The binder covers a largely nonpolar surface of a YqcC family protein, where aromatic and aliphatic side chains from helices and loops are bordered by arginines and a glutamate. All structures and outcomes here are computed predictions, and none comes from an experiment.

Target sequence: MPERDYHSEIADRLLILEQHMRDAGLWSDTPPAPEAFRSTVPFFADRMHLGEWLQFVFIVRIRALIEADAPLPGPCAIHPIAEEWLKSMERQHDALLEVIGEIDALISHGAAQASPRH

Starting binder, a 75-residue minibinder: SYSVDSAFRLGYALNIKDPRDMSDEELERAIEREREEVELFRNSGKLSPSTFQALENHLRVLEEERERRRRRRRR

A model of the two together, with the target as the first chain:
């Protein structure tokens, strides 16, 4: 029985996340200014909104880890933060929240399994 | 769980923090990592143009902090 490939499953969900963000108008064609990367608060929240953090920080880093076959980060709990942020925007984003929840679970389980080295 | 504390843990696990808070060793490692990521994604088509530019901008911020430290040491 092949070992579960969390990297492949996460990569698929990152593509779905990107598509849902584009469909919702949350994907930016403009990069953040360089000073946005000098934040002193979580998720760079004083410099970028959660959508920008997902696009410019999270997706980039996770794709890089997958490409390098590197360990996934520890427990991942973006869904509650995203739910709070999206609620303030007065629109329903059920599909977006669903894929974020799937990514949370996959990263958390993959990190707990610790990628084997052979 | 999914509080502000959980957000700090995710940011720390991703090795994402203010360059000014990095040790010299952390900063050099981050620069090396980001340079490798720029080359990995430059012609891959895996990042949108704005996303790739943001990666280059982040690398520039790291390099500017290293230069700031070098200038302080010369004075």
């Amino acid at each position: 029985m092949p070992e579960r490939d969390y990297h492949s499953e996460i990569a698929d969900r990152l593509l779905i996340l990107e598509q849902h963000m584009r469909d919702a108008g949350l994907w930016s064609d403009t990069p953040p200014a360089p000073e946005a990367f000098r934040s002193t608060v979580p998720f760079f929240a004083d410099r970028m909104h959660l959508g920008e953090w997902l696009q410019f920080v999270f997706i980039v880093r996770i794709r890089a880890l997958i490409e390098a076959d590197a360990p996934l980060p520890g427990p991942c709990a973006i869904h509650p933060i995203a739910e709070e942020w999206l609620k303030s925007m007065e629109r329903q984003h059920d599909a977006l929240l669903e894929v974020i929840g799937e990514i949370d679970a996959l990263i958390s389980h993959g990190a707990a399994q610790a990628s084997p080295r052979h | 769980s999914y509080s502000v504390d959980s957000a700090f843990r995710l940011g720390y696990a991703l090795n994402i923090k203010d360059p000014r808070d990095m040790s010299d060793e952390e900063l050099e490692r981050a620069i090396e990592r980001e340079r490798e990521e720029v080359e990995l994604f430059r012609n891959s088509g895996k990042l949108s143009p704005s996303t790739f530019q943001a990666l280059e901008n982040h690398l520039r911020v790291l390099e500017e902090e290293r230069e700031r430290r070098r200038r302080r040491r010369r004075r």

Binder helix 1 lies against target Phe43, Trp53 and Pro73. Helix 2 faces target Arg61, Ala64 and Glu67, while helix 3 runs past target Gln55, Phe56 and Phe37.

Step 1 makes Glu34His and Leu40Tyr in helix 2, and the variant ranks far lower than the start. Glu34 originally forms a salt bridge with target Arg61, and Leu40 rests on target Glu67. The variant cannot be placed reliably, so its contacts are unknown, but losing the charge pair is a plausible cost.

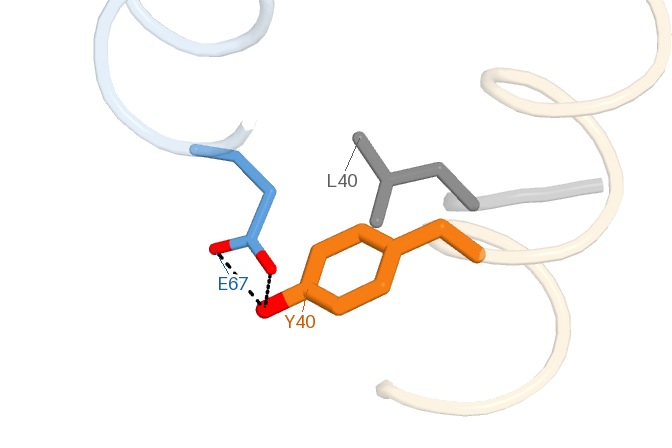
Leu40Tyr beside target Glu67, with the old side chain in gray, the new one in orange and the target in blue. Only one of the repeated predictions is pictured each time, with dashes for its possible hydrogen bonds; the text goes by what most predictions agree on, which may be fewer bonds.

Step 2, Glu34Asn with Glu37Met, greatly reduces predicted binding. Both glutamates pair with target Arg61 in the start, and Glu37 also touches target Ala64. No dependable pose emerges, perhaps because the neutral replacements leave that arginine next to binder Arg33 without these compensating charges.

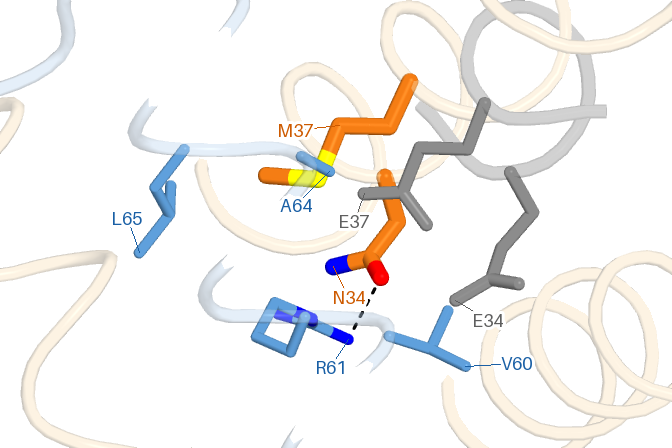
Glu34Asn and Glu37Met with target Val60, Arg61, Ala64 and Leu65.

Step 3 combines Leu14Arg and Arg33His and is computed to be strongly unfavorable. Leu14, in helix 1, nestles among target Trp53, Phe58 and Pro73, while Arg33, in helix 2, lies against target Arg61. The new arrangement is uncertain. Burying a charge in that nonpolar site may outweigh any relief of repulsion between the arginines.

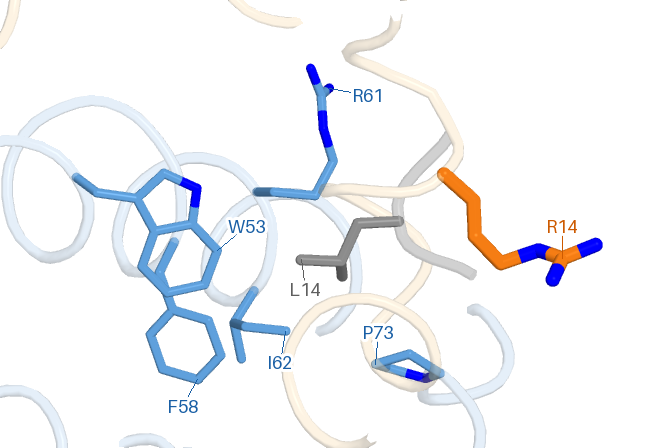
Leu14Arg, overlaid on the earlier pose, among target Trp53, Phe58, Arg61 and Pro73.

With Arg20Phe and Leu47Tyr, both in loops, step 4 is far inferior by the score. Arg20 only grazes target Arg38 and Thr40, whereas Leu47 sits on target Val60. Tyrosine may be too bulky there, though without a trustworthy pose neither edit can be singled out.

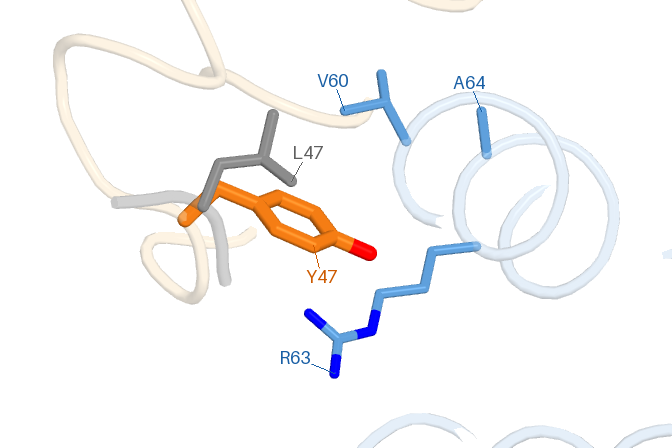
Leu47Tyr with target Val60, Arg63 and Ala64.

In step 5, Leu47Glu and Ser48Ala, the modelled interface deteriorates. Glu47 trades packing on target Val60 for a salt bridge to target Arg63, and Ala48 loses the serine's faint contacts. Nearby, binder Lys46 gives up its bonds to target Arg63 and Glu67, and binder Ser50 its hydrogen bond to target Ser28. The new charge pair apparently cannot repay the disturbance to this loop.

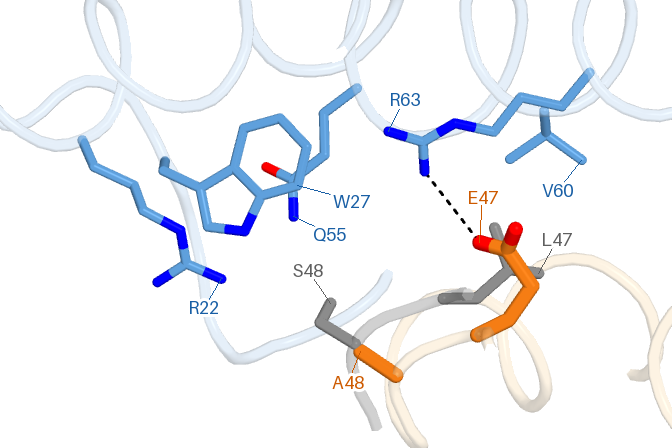
Leu47Glu and Ser48Ala with target Trp27, Gln55, Val60 and Arg63.

Step 6 introduces Gly11Met and Val61Leu, and predicted binding is improved. Where the helix 1 glycine has no lasting contact, Met11 reaches target Phe43, Phe44 and Trp53, taking over the tryptophan from binder Leu10 and Leu14. In helix 3, Leu61 meets target Pro34, Phe37 and Arg38 more lightly than valine does. Filling the aromatic patch with a flexible nonpolar chain seems the likelier benefit, although the edits are not tested separately. Both carry forward in the best design so far.

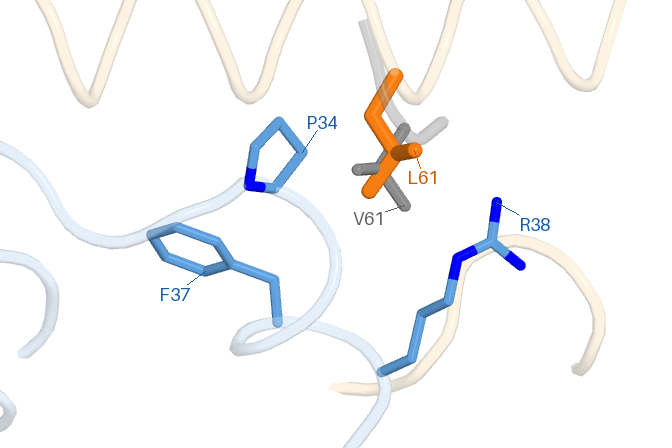
Val61Leu with target Pro34, Phe37 and Arg38.

Step 7, Ile16Glu plus Leu40Ile, ranks lower than this new best. Loop residue Ile16 contacts target Phe44, Val57 and Arg61. Glu16 keeps the first two and hydrogen-bonds to target Trp53, but binder Met11 loses target Phe43 and Trp53. Ile40 still touches target Glu67, so the suspected cost is a carboxylate intruding on nonpolar packing.

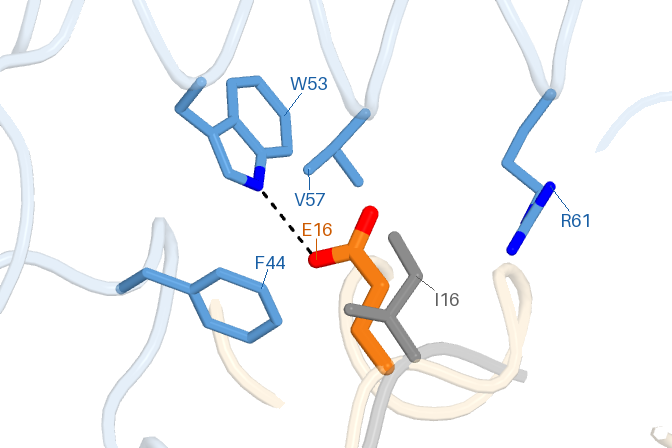
Ile16Glu among target Phe44, Trp53, Val57 and Arg61.

Lys46Leu and Leu55Arg, in step 8, are computed to be highly unfavorable. Leu46 stays against target Glu67 but lacks the lysine's salt bridge to it and the backbone hydrogen bond to target Arg63. Arg55, in helix 3, leans on target Val60 and brings positive charge near target Arg61. Lost attraction and added repulsion may both count.

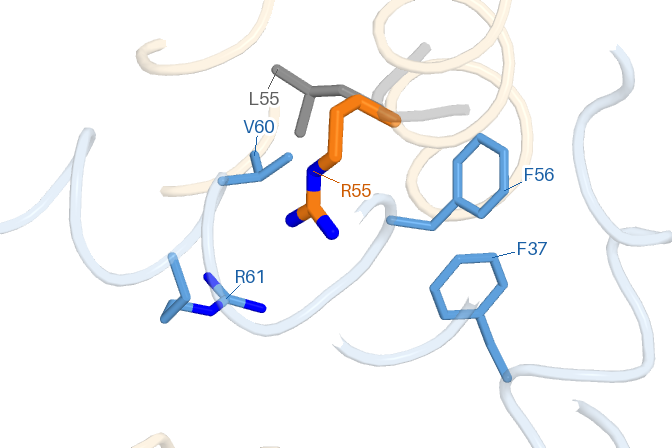
Leu55Arg with target Phe37, Phe56, Val60 and Arg61.

Step 9 makes Arg20His and Ser48Ala, leaving predicted binding essentially unchanged. His20 removes a like charge near target Arg38, and Ala48 stays against target Trp27 without the serine's hydrogen bond. Either both effects are minor or they cancel. Neither edit is kept.

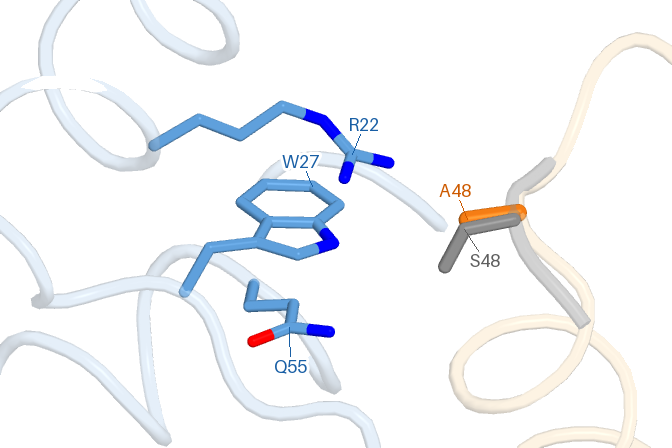
Ser48Ala with target Arg22, Trp27 and Gln55.

With Lys46Val and His58Trp in step 10, the modelled interface deteriorates sharply. Val46 loses the links to target Glu67 and only brushes target Arg63. Trp58, in helix 3, meets target Phe37 as histidine does, while binder Ser50 loses its hydrogen bond to target Gln55. As in step 8, the missing lysine is a candidate cause, though its partner edit may contribute.

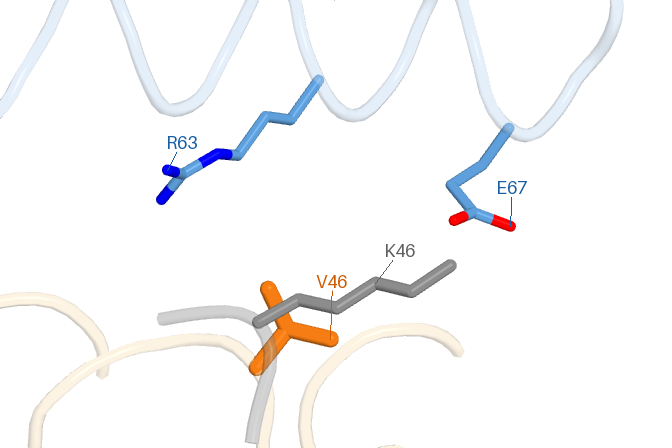
Lys46Val with target Arg63 and Glu67.

Step 11 pairs Leu40His with Leu61Trp and ranks far lower. Leu40 lies on target Glu67, and Leu61 skims target Pro34, Phe37 and Arg38. The variant has no well-defined placement, possibly because an indole is too large for the latter site.

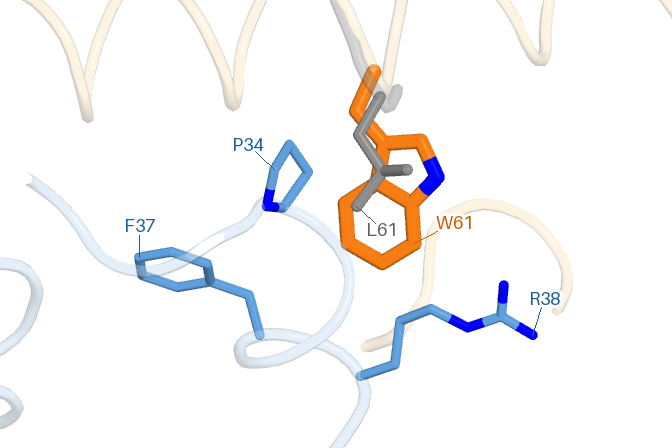
Leu61Trp with target Pro34, Phe37 and Arg38.

Step 12, Asp21Phe and Leu40Phe, is inferior by the score. Binder loop position 21 scarcely reaches target Thr40 before or after, and Phe40 keeps the contact with target Glu67. Binder Glu34 even regains its salt bridge to target Arg61, so the contacts do not explain the decline.

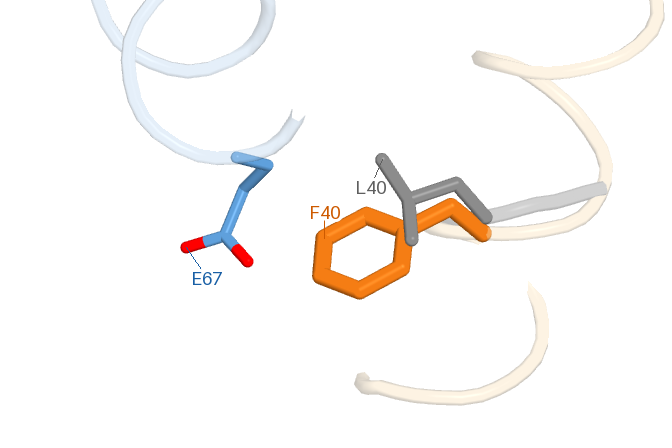
Leu40Phe beside target Glu67.

After Ile16Glu and Asn57Tyr in step 13, predicted binding is much reduced. Ile16 lies against target Phe44 and Val57, while Asn57, in helix 3, only grazes target Pro31. The new contacts cannot be read with confidence. Charge at position 16 is again suspect, and the tyrosine may account for the steeper fall than in step 7.

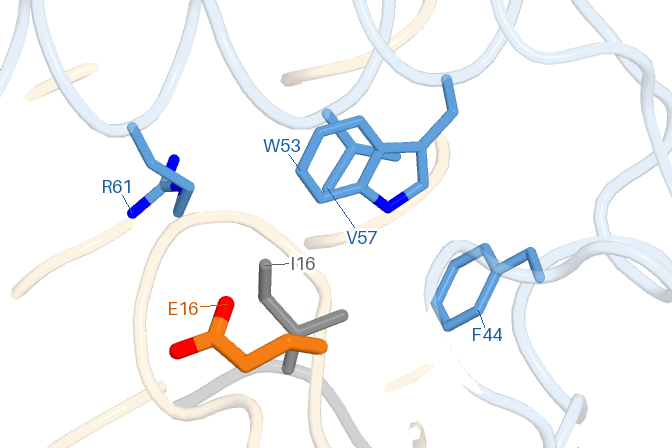
Ile16Glu, overlaid on the earlier pose, with target Phe44, Trp53, Val57 and Arg61.

Step 14 places Ser50Leu and Gln53Tyr in helix 3 and is computed to be very unfavorable. Ser50 hydrogen-bonds to target Gln55 and the backbone of target Ser28, and Gln53 rests on target Pro31. Leucine has no hydroxyl for those bonds, which could explain why no reliable complex is predicted.

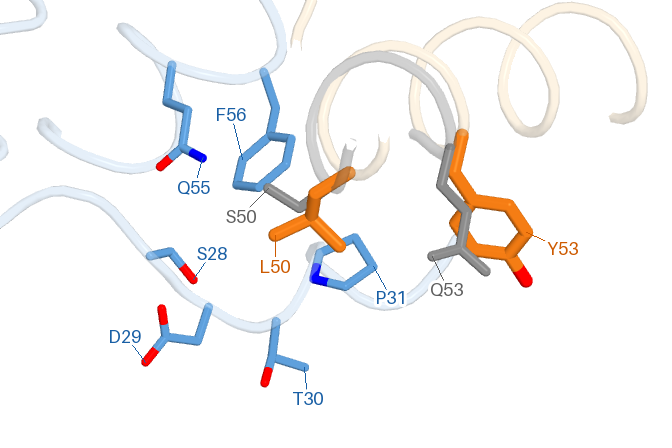
Ser50Leu and Gln53Tyr with target Ser28, Pro31, Gln55 and Phe56.

Glu37Asp and Gln53Glu make step 15 far inferior by the score. Aspartate keeps the charge that pairs with target Arg61 but may be too short to reach it, and Glu53 puts a charge where glutamine lies on target Pro31. Both readings are tentative, since the pose is unresolved.

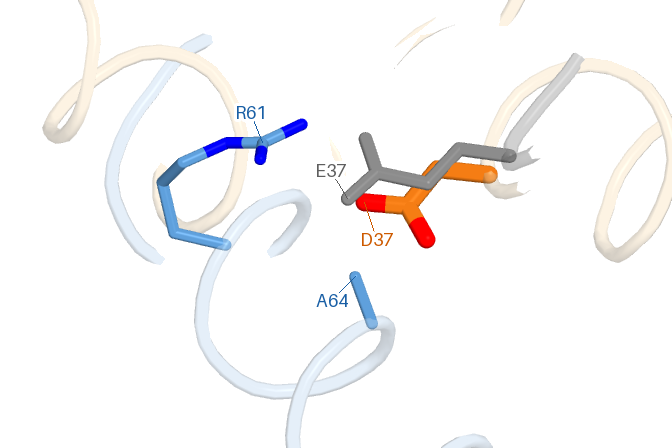
Glu37Asp, overlaid on the earlier pose, with target Arg61 and Ala64.

Step 16, Gln53Asn with Leu61Tyr, ranks much lower. The shorter amide may lose target Pro31, and tyrosine may crowd target Pro34, Phe37 and Arg38, as suggested for tryptophan. There is no dependable structure against which to check either idea.

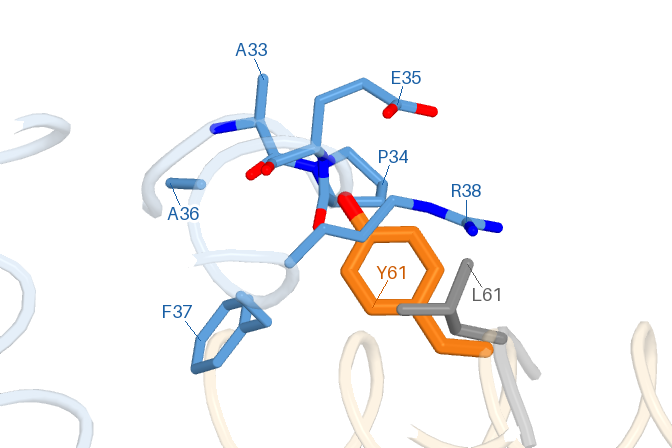
Leu61Tyr, overlaid on the earlier pose, along target Ala33 to Arg38.

Step 17 makes Leu40Arg and Arg60Glu, and the modelled interface improves. Arg40 lies against target Glu67, offering an opposite charge, though no salt bridge is seen. In helix 3, Glu60 just reaches target Pro34, where arginine has no stable contact. Binder Ala54 and Asn57 gain packing on target Pro32 and Pro34 respectively, and Asn57 hydrogen-bonds to the Pro32 backbone, while binder Ser50 leaves target Thr30. Better charge matching and a closer fit of helix 3 may both help. Both edits are kept.

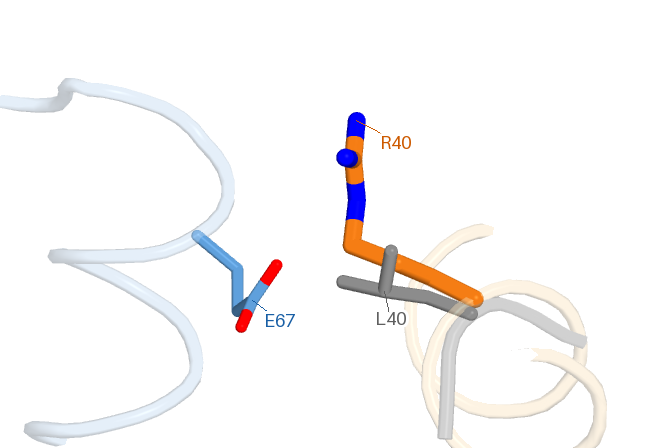
Leu40Arg beside target Glu67.

The variant from step 17 is the best design overall. It carries Gly11Met, Leu40Arg, Arg60Glu and Val61Leu and ranks far higher than the start, with a confidently predicted interface.

Final binder: SYSVDSAFRLMYALNIKDPRDMSDEELERAIEREREEVERFRNSGKLSPSTFQALENHLELLEEERERRRRRRRR

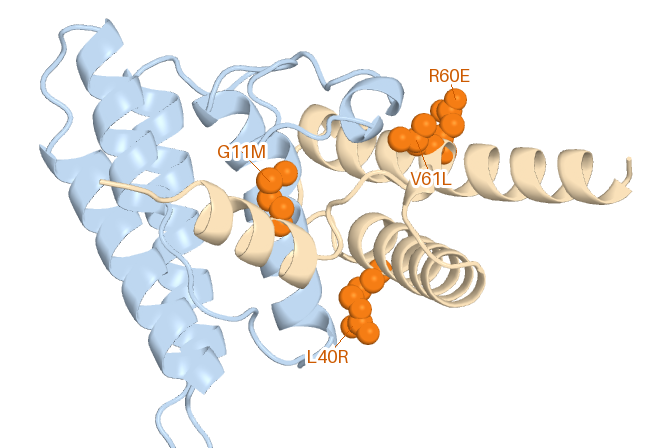
The final complex, with the target in pale blue, the binder in pale orange and the side chains changed from the start as orange spheres.

Because every edit comes with a partner, preferences at single positions are inferences. Over target Phe43, Phe44, Trp53 and Pro73, the predictions favor nonpolar binder side chains: Met11, Leu14 and Ile16. Along the charged border they favor glutamates at binder positions 34 and 37 facing target Arg61, and binder Lys46 and Arg40 facing target Glu67, with leucine retained at 47. In helix 3 they favor a small hydrogen-bonding Ser50, Gln53 and Asn57 along the target's proline-rich stretch, and a medium-sized aliphatic residue at 61, with glutamate accepted at 60. They disfavor designs that put charge at binder positions 14, 16, 47 or 55, remove Lys46, neutralize or shorten the glutamates facing target Arg61, or place aromatic rings at binder positions 40, 47 or 61.